Student: What are the two sequences?

Tutor: The target, a regulatory LuxR family protein from Pantoea: MDFSTHNIRFFTSHNWLDYLKSQSLIIILVCDRRLASLAAFWKKQDKSINTVIYPGTAIVDIKKSINACYYGLKGGEKKGINPLTTDEVKFLDLVNHGFSLSEISKKMELSVKKIYCIKDSVRRKTGSSLNQLFSS

The starting design, a 79-residue minibinder: PRRRIRLVLMSPRRDYSAEERERLEEIAIETYRVVHGREPSPEELELLFAALFEDGVGIPFPDSPEEFRADMERVRRAQ

Here is the predicted structure of the unmutated complex.
Amino acid sequence: MDFSTHNIRFFTSHNWLDYLKSQSLIIILVCDRRLASLAAFWKKQDKSINTVIYPGTAIVDIKKSINACYYGLKGGEKKGINPLTTDEVKFLDLVNHGFSLSEISKKMELSVKKIYCIKDSVRRKTGSSLNQLFSS
Amino acid sequence: PRRRIRLVLMSPRRDYSAEERERLEEIAIETYRVVHGREPSPEELELLFAALFEDGVGIPFPDSPEEFRADMERVRRAQ
């Protein structure tokens, strides 16, 4: 039986994080390359996320990060991952709800030109089109 | 001081390569080792790997292996 992987749709709003925080947990995120900038956004937003394990991290450094988390140390700075902005994540959340770009422009109170700039920025940071991010 | 860790996989993909899958499995095993100070049993490995790739809220690592099994069952039912 083929099991689904985690879908980006789960991670475009606070719901998953609000649930975990109600459990008084410390979170380690593990991400792939397409979602590294989204993971970095969440790490920046909330201290409950101790660290993000990014693709390509050596096993020895992963062991260090898990140990540091277990003993209550803050996760360290990561190399040159450019986090998504709040507007970029809000844009993704609205795309996930099925709104058109013009509807998103109205909801975010930003010009359609700005919405296209945000879409392009998401493509650059993730390396993926919206269709690629939301497929599966 | 011990921490209640939750390991959350953030990925849009269904088709991990064998190398990618092995790496994710190693992360889960190492987290178990750090928290519980021992190797997971074959039954615990099955639970770890099933939860690692399910939609949901990740893998809880409570203070004890007995709580780990109970917590994994609760996570499955919540999904």

Student: Where do they meet?

Tutor: The binder's first strand pairs with the target's strand at I26, I28 and V30, while its first helix lies against target I62, I66 and Y70. Every structure and binding effect here is computed rather than measured. Each variant is compared with the parent, the best design so far. Substitutions are always in the binder, and I'll label target residues as such.

Student: Binder I5 touches target I28, C69 and Y70, and V34 touches target I66, N67 and Y70. Might I5M+V34L be expected to bind more poorly?

Tutor: Yes, much poorer binding is expected. L34 keeps those neighbours, while M5 trades target C69 for I26 and I66. Binder V8, I27 and E30 each lose a contact, so the longer side chains may disturb a close fit.

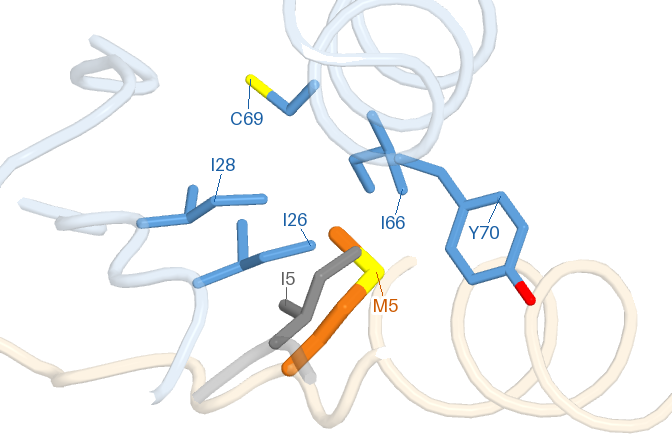
I5M beside target I26, I28, I66, C69 and Y70, with the old side chain gray, the new one orange and target residues blue. In every panel, a dashed line is a polar contact in that particular model; the text counts only contacts that most of the models share.

Student: L9 rests on target V30, and L52 has no lasting target contact. What would you anticipate from L9Q+L52I?

Tutor: A decline in predicted binding. Q9 still meets target V30, and I52 stays off the interface. A polar amide may suit that hydrophobic neighbour poorly, though L52I could also affect the binder's fold.

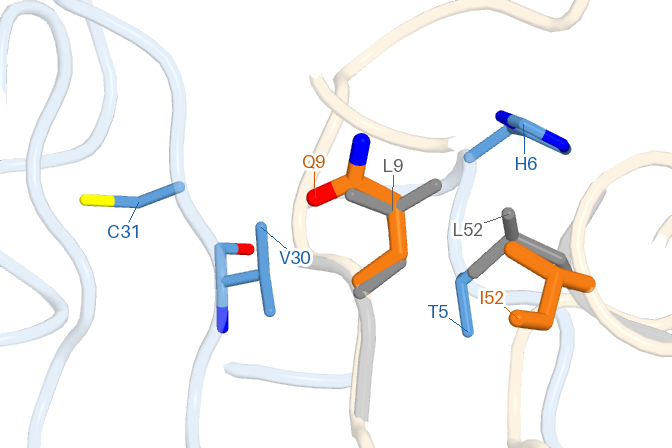
L9Q+L52I, with target T5, H6, V30 and C31.

Student: R3 touches target I26 and Y70. R4 touches target L25 and pairs its backbone with I26. Does R3E+R4E make a better binder?

Tutor: No, a far worse one is predicted, with no reliable placement on the target. Reversing two charges at the start of the paired strand may be responsible, but there are no dependable contacts to examine.

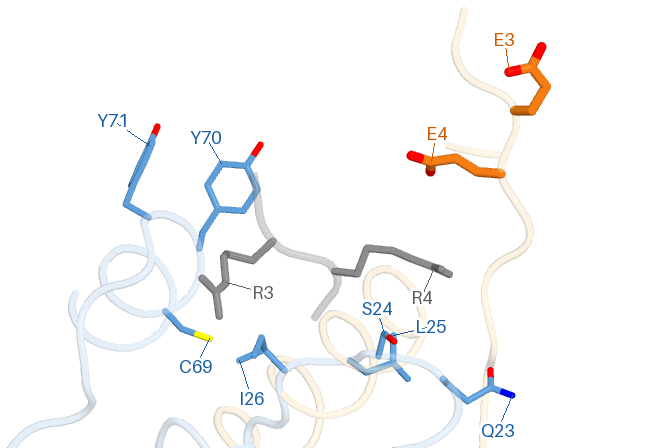
R3E+R4E laid onto the parent's pose, near target L25, I26 and Y70.

Student: R2 only grazes target Y70, while I5 meets target I28, C69 and Y70. Could R2W+I5F weaken the interaction?

Tutor: Yes, it is predicted to. W2 finds no stable partner. F5 adds target I26, but binder V35 loses target Y70 and V8 loses target I27. As with methionine, extra bulk at position 5 may displace its neighbours.

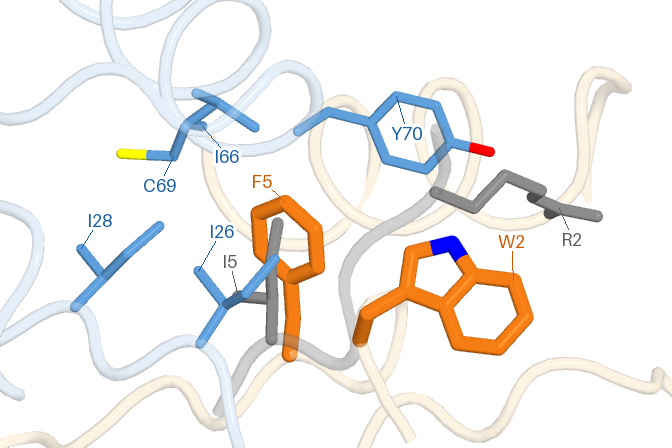
R2W+I5F, with target I26, I28, I66, C69 and Y70.

Student: R4 lies along target L25 and I26, and S11 brushes target H6, N7, D32 and L35. Excuse the basic question, but what does R4Y+S11K do to affinity?

Tutor: It sharply reduces predicted affinity, and the binder's position becomes uncertain. Both variants that replace R4 behave this way, hinting that it matters, although a long lysine might also fit badly at position 11.

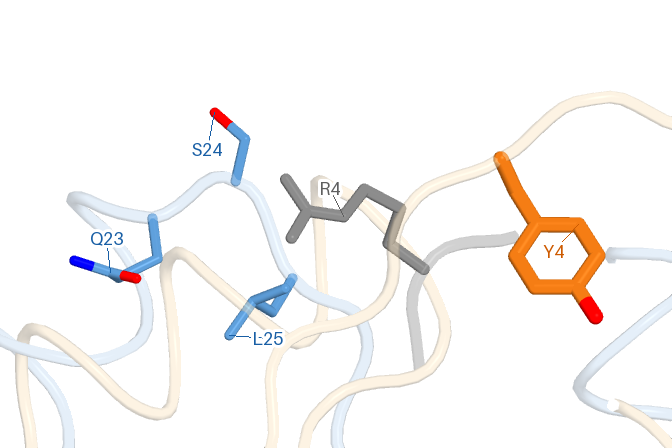
R4Y laid onto the parent's pose, beside target Q23, S24 and L25.

Student: P12 contacts target R34 and L35, and T31 contacts target I66. Should we expect poorer binding from P12I+T31V?

Tutor: No, it should bind better, and it becomes the parent. I12 keeps both contacts, reaches target L133 and forms a backbone hydrogen bond to target D32. Binder S11 gains a backbone bond with target N7. Unlike proline, isoleucine has a backbone NH to donate, while V31 offers target I66 a methyl in place of a hydroxyl. Either change could help.

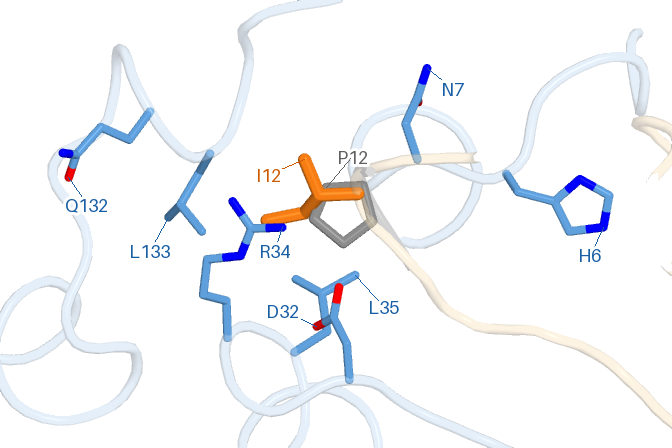
P12I among target N7, D32, R34, L35 and L133.

Student: R23 hydrogen-bonds to the backbone of target Y54 and T57, and V34 meets target I66, N67 and Y70. What if you tried R23V+V34T?

Tutor: I'd expect binding to decline. V23 cannot make those bonds and only skims target I62, while T34 loses target N67. These losses seem to outweigh a new salt bridge between binder E26 and target K63.

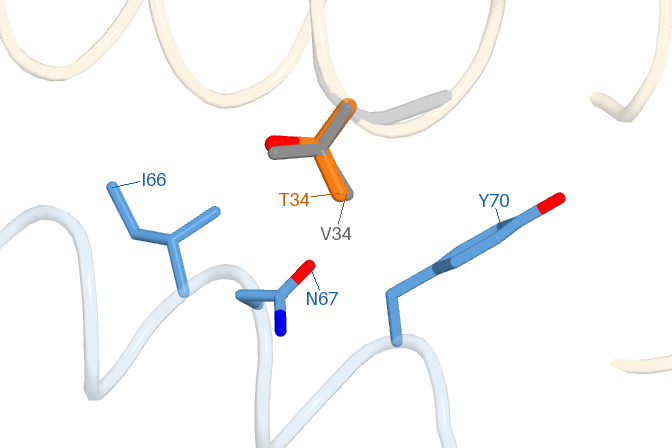
V34T beside target I66, N67 and Y70.

Student: R13 sits near the like charge of target R34, and I27 nestles against target V30, I53 and I62. Is R13A+I27L an improvement?

Tutor: No, it is predicted to be far worse. A13 removes the repulsion and just brushes target H6. L27 exchanges target I53 for I66, and binder R23 loses its bond to target Y54. Isoleucine's branching may seat the helix better, though the pair leaves that unproven.

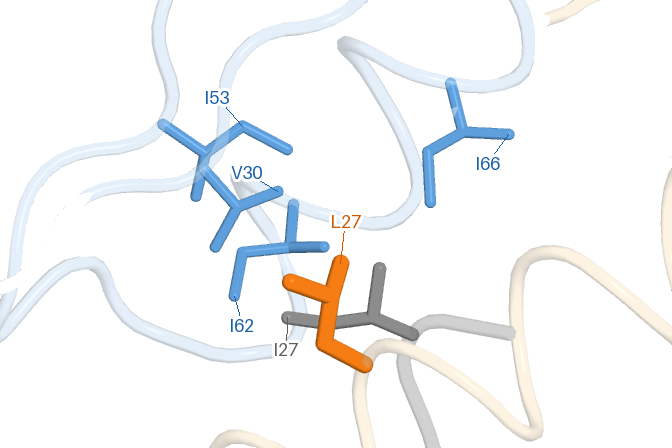
I27L among target V30, I53, I62 and I66.

Student: L9 touches target H6 and V30, while V75, in the third helix, has no regular target contact. Could L9V+V75W weaken the interaction?

Tutor: That's unlikely; it is predicted to strengthen it, so this is the new parent. W75 reaches target F10, W16, Y19 and L20, and binder A78 also meets target Y19. V9 gives up leucine's packing but makes a backbone hydrogen bond to target N7. A large indole covering an aromatic patch is an appealing explanation, though valine also suits strands and may share the credit.

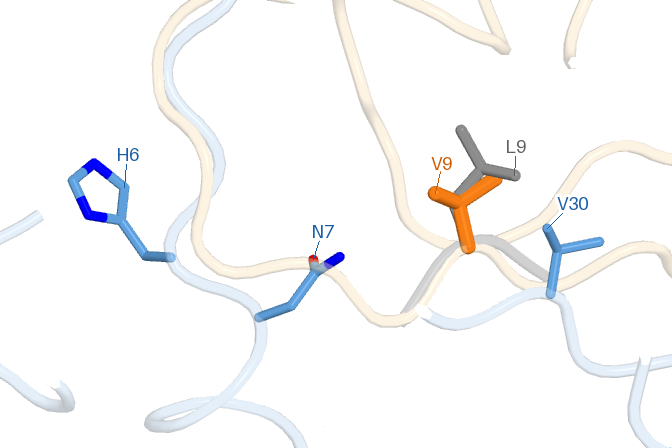
L9V beside target H6, N7 and V30.

Student: V8 contacts target F11, W16, I27 and L29, and P60 has no persistent partner. What does V8I+P60Q do to affinity?

Tutor: It leaves predicted affinity about the same, so the parent stays. I8 keeps the strand pairing but loses target I27, and Q60 grazes target Q23 and L25. Binder R14 and Y16 gain contacts with target H6, perhaps offsetting weakened hydrogen bonding to target N7.

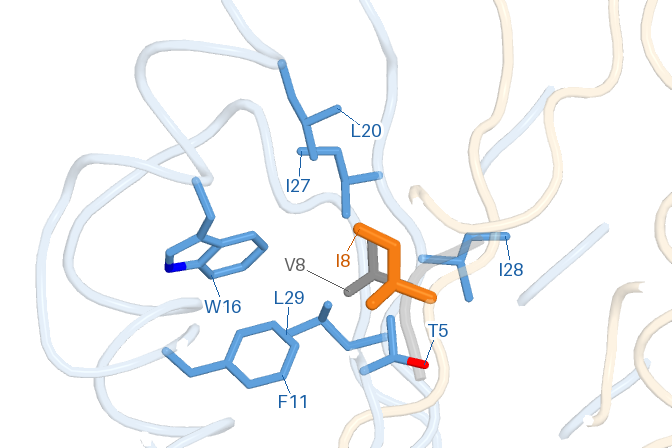
V8I among target F11, W16, I27 and L29.

Student: V8 has those same neighbours in the parent, and binder Y16 makes no steady contact. Might V8I+Y16F bind more poorly?

Tutor: Yes, poorer binding is expected. I8 swaps target I27 for L20, binder W75 loses target W16, and F16 stays off the target. Since V8I was just tolerated, suspicion falls on the missing tyrosine hydroxyl, but the contacts don't settle it.

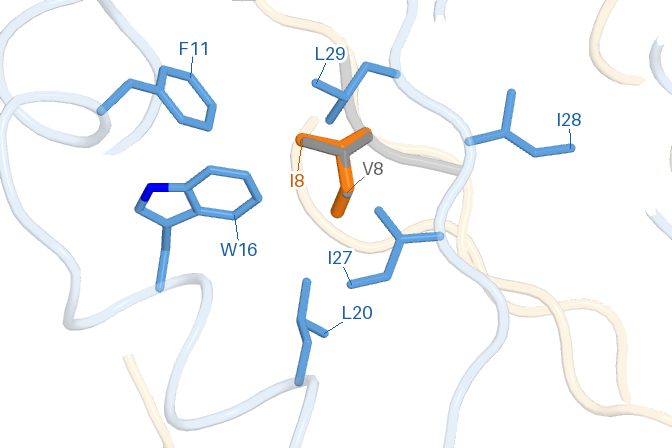
V8I with target F11, W16, L20, I27 and L29.

Student: R13 now only brushes target D32. With V8 in that same hydrophobic cluster, what would you anticipate from V8I+R13D?

Tutor: Essentially no change in predicted binding, and the parent is kept. D13 forms a salt bridge with target R34, and I8 again reaches target L20, but binder M10 and W75 lose target W16. An exposed salt bridge competes with water, so it may add little.

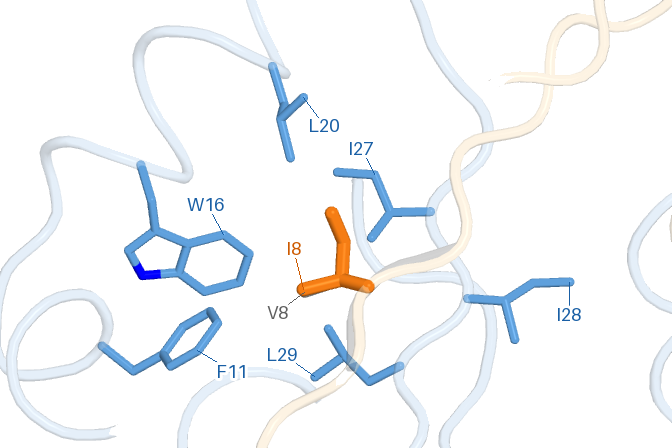
V8I beside target F11, W16, L20 and L29.

Student: S11 hydrogen-bonds to target N7 and D32, and E30 lies against target K63 and I66. Does S11N+E30K make a better binder?

Tutor: No, a much worse one, by prediction. N11 loses those bonds and makes only glancing contacts, while K30 leaves its partners for target I59. Small serine probably fits this loop better, and lysine may be repelled by target K63.

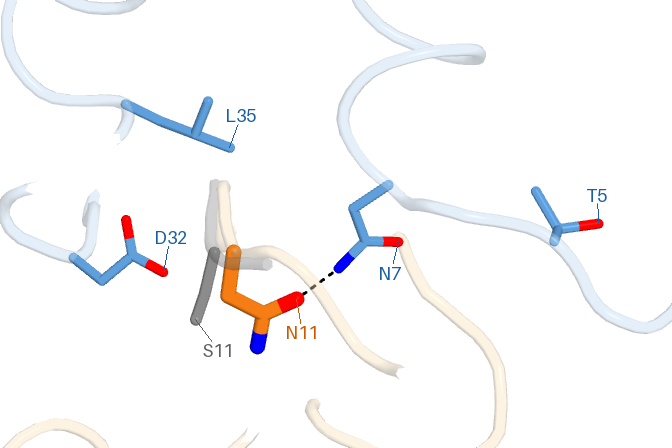
S11N near target T5, N7, D32 and L35.

Student: R6 touches target L20 and L25. M10 is surrounded by target F11, W16, L29, C31, L35, L38 and A39. Could R6Q+M10A weaken the interaction?

Tutor: Yes, the prediction is weaker binding. Q6 keeps its contacts and both positions keep their backbone pairing, but A10 packs only against target F11 and C31. Emptying that hydrophobic pocket is the likely cost.

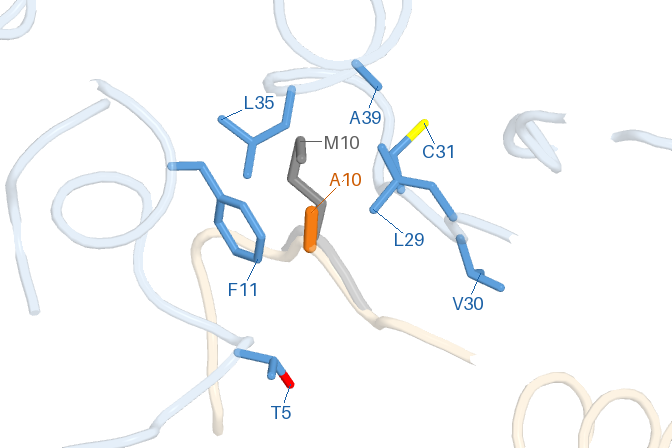
M10A with target F11, L29, C31, L35 and A39.

Student: Besides touching target L20 and L25, R6 pairs with target I26 and I28. E54 has no lasting contact. How does R6L+E54F affect affinity?

Tutor: It greatly reduces predicted affinity. L6 retains all those contacts, and F54 only skims target H6. Binder V9 and S11 lose backbone bonds to target N7, but similar losses accompany the tolerated V8I+P60Q, so the contacts don't explain so large a drop.

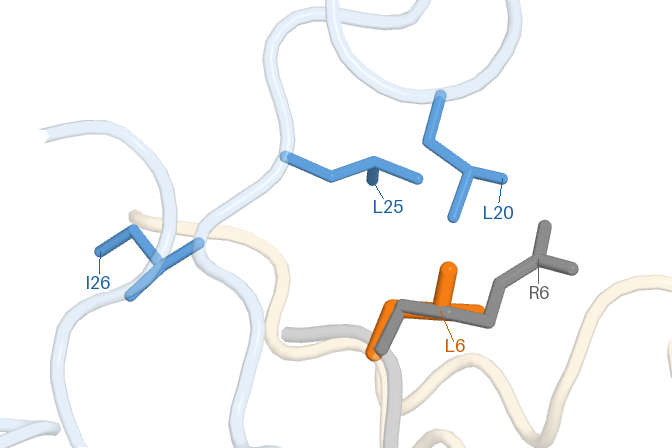
R6L beside target L20, L25 and I26.

Student: E54 is off the interface, and R74 just grazes target Y19. Might E54R+R74F be expected to bind more poorly?

Tutor: Yes, it should bind less well. R54 brushes target H6, F74 finds no partner, and neighbouring W75 loses target W16. Bonds to target N7 also go. The effect may be indirect, through the binder's own helices.

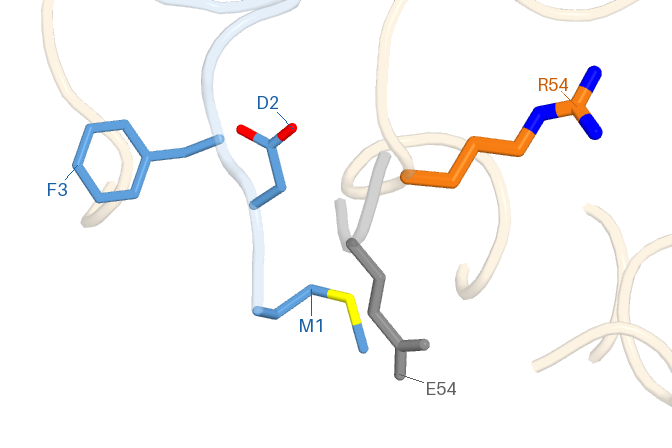
E54R with target M1, D2 and F3.

Student: R3 touches target I26. I12 bonds to target D32 and contacts target R34, L35 and L133. What would you anticipate from R3L+I12K?

Tutor: A steep decline in predicted binding. L3 keeps target I26 and adds Y70, but K12 abandons all of isoleucine's partners for target N7. A positive charge probably sits badly between leucines and an arginine.

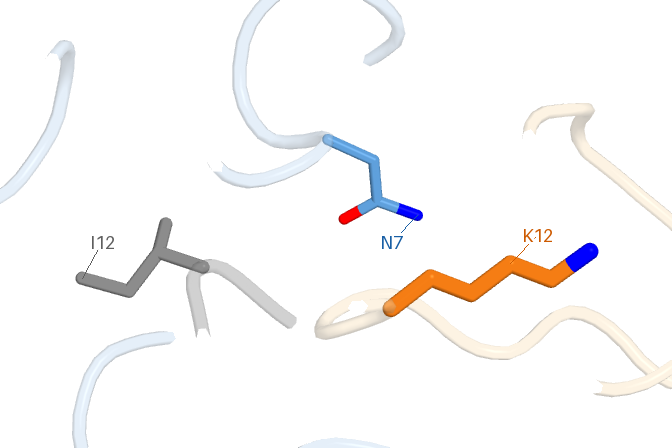
R3L+I12K at position 12, with the parent laid onto the variant's pose, near target N7.

Student: V9 bonds to target N7 through its backbone, and I12 has the partners just named. Does V9A+I12P make a better binder?

Tutor: No, a worse one is predicted. A9 loses its bond and only skims target N7 and V30. P12 meets target N7 in place of D32, R34, L35 and L133. That fits a role for isoleucine's NH and hydrophobic side chain, though alanine may also weaken the strand.

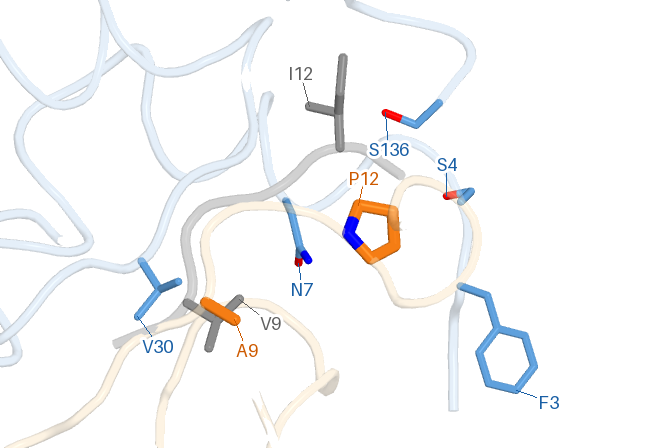
V9A+I12P, with the parent laid onto the variant's pose, near target F3, S4, N7, V30 and S136.

Student: Which design is best overall?

Tutor: The one carrying L9V+P12I+T31V+V75W. It is predicted to bind far better than the start, with a confidently modelled interface: PRRRIRLVVMSIRRDYSAEERERLEEIAIEVYRVVHGREPSPEELELLFAALFEDGVGIPFPDSPEEFRADMERWRRAQ

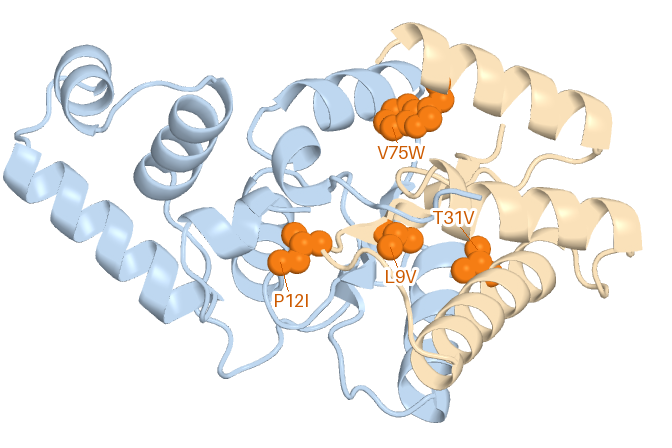
The final complex, with the target pale blue, the binder pale orange and side chains that differ from the start as orange spheres.

Student: So what does this target want from a binder?

Tutor: The predictions favor a strand that pairs with the target's backbone from I26 to D32. Along it, they favor isoleucine at binder position 5, valine or isoleucine at 8, valine at 9 and a long hydrophobic methionine at 10, with the arginines at 4 and 6 retained. A small hydrogen-bonding S11 and a hydrophobic I12 then engage target N7, D32 and L35.

On the first helix, they favor R23 bonding to the target's backbone, E30 near target K63, and beta-branched I27, V31 and V34 on the hydrophobic face around target I62 and I66. W75 extends the interface over target F10, W16 and Y19.

They argue against extra bulk at 5, reshaping 27 or 34, shrinking 10, acids at 3 and 4, lysine at 11, 12 or 30, and proline at 12. Because the substitutions come in pairs, the evidence for any single position remains an inference.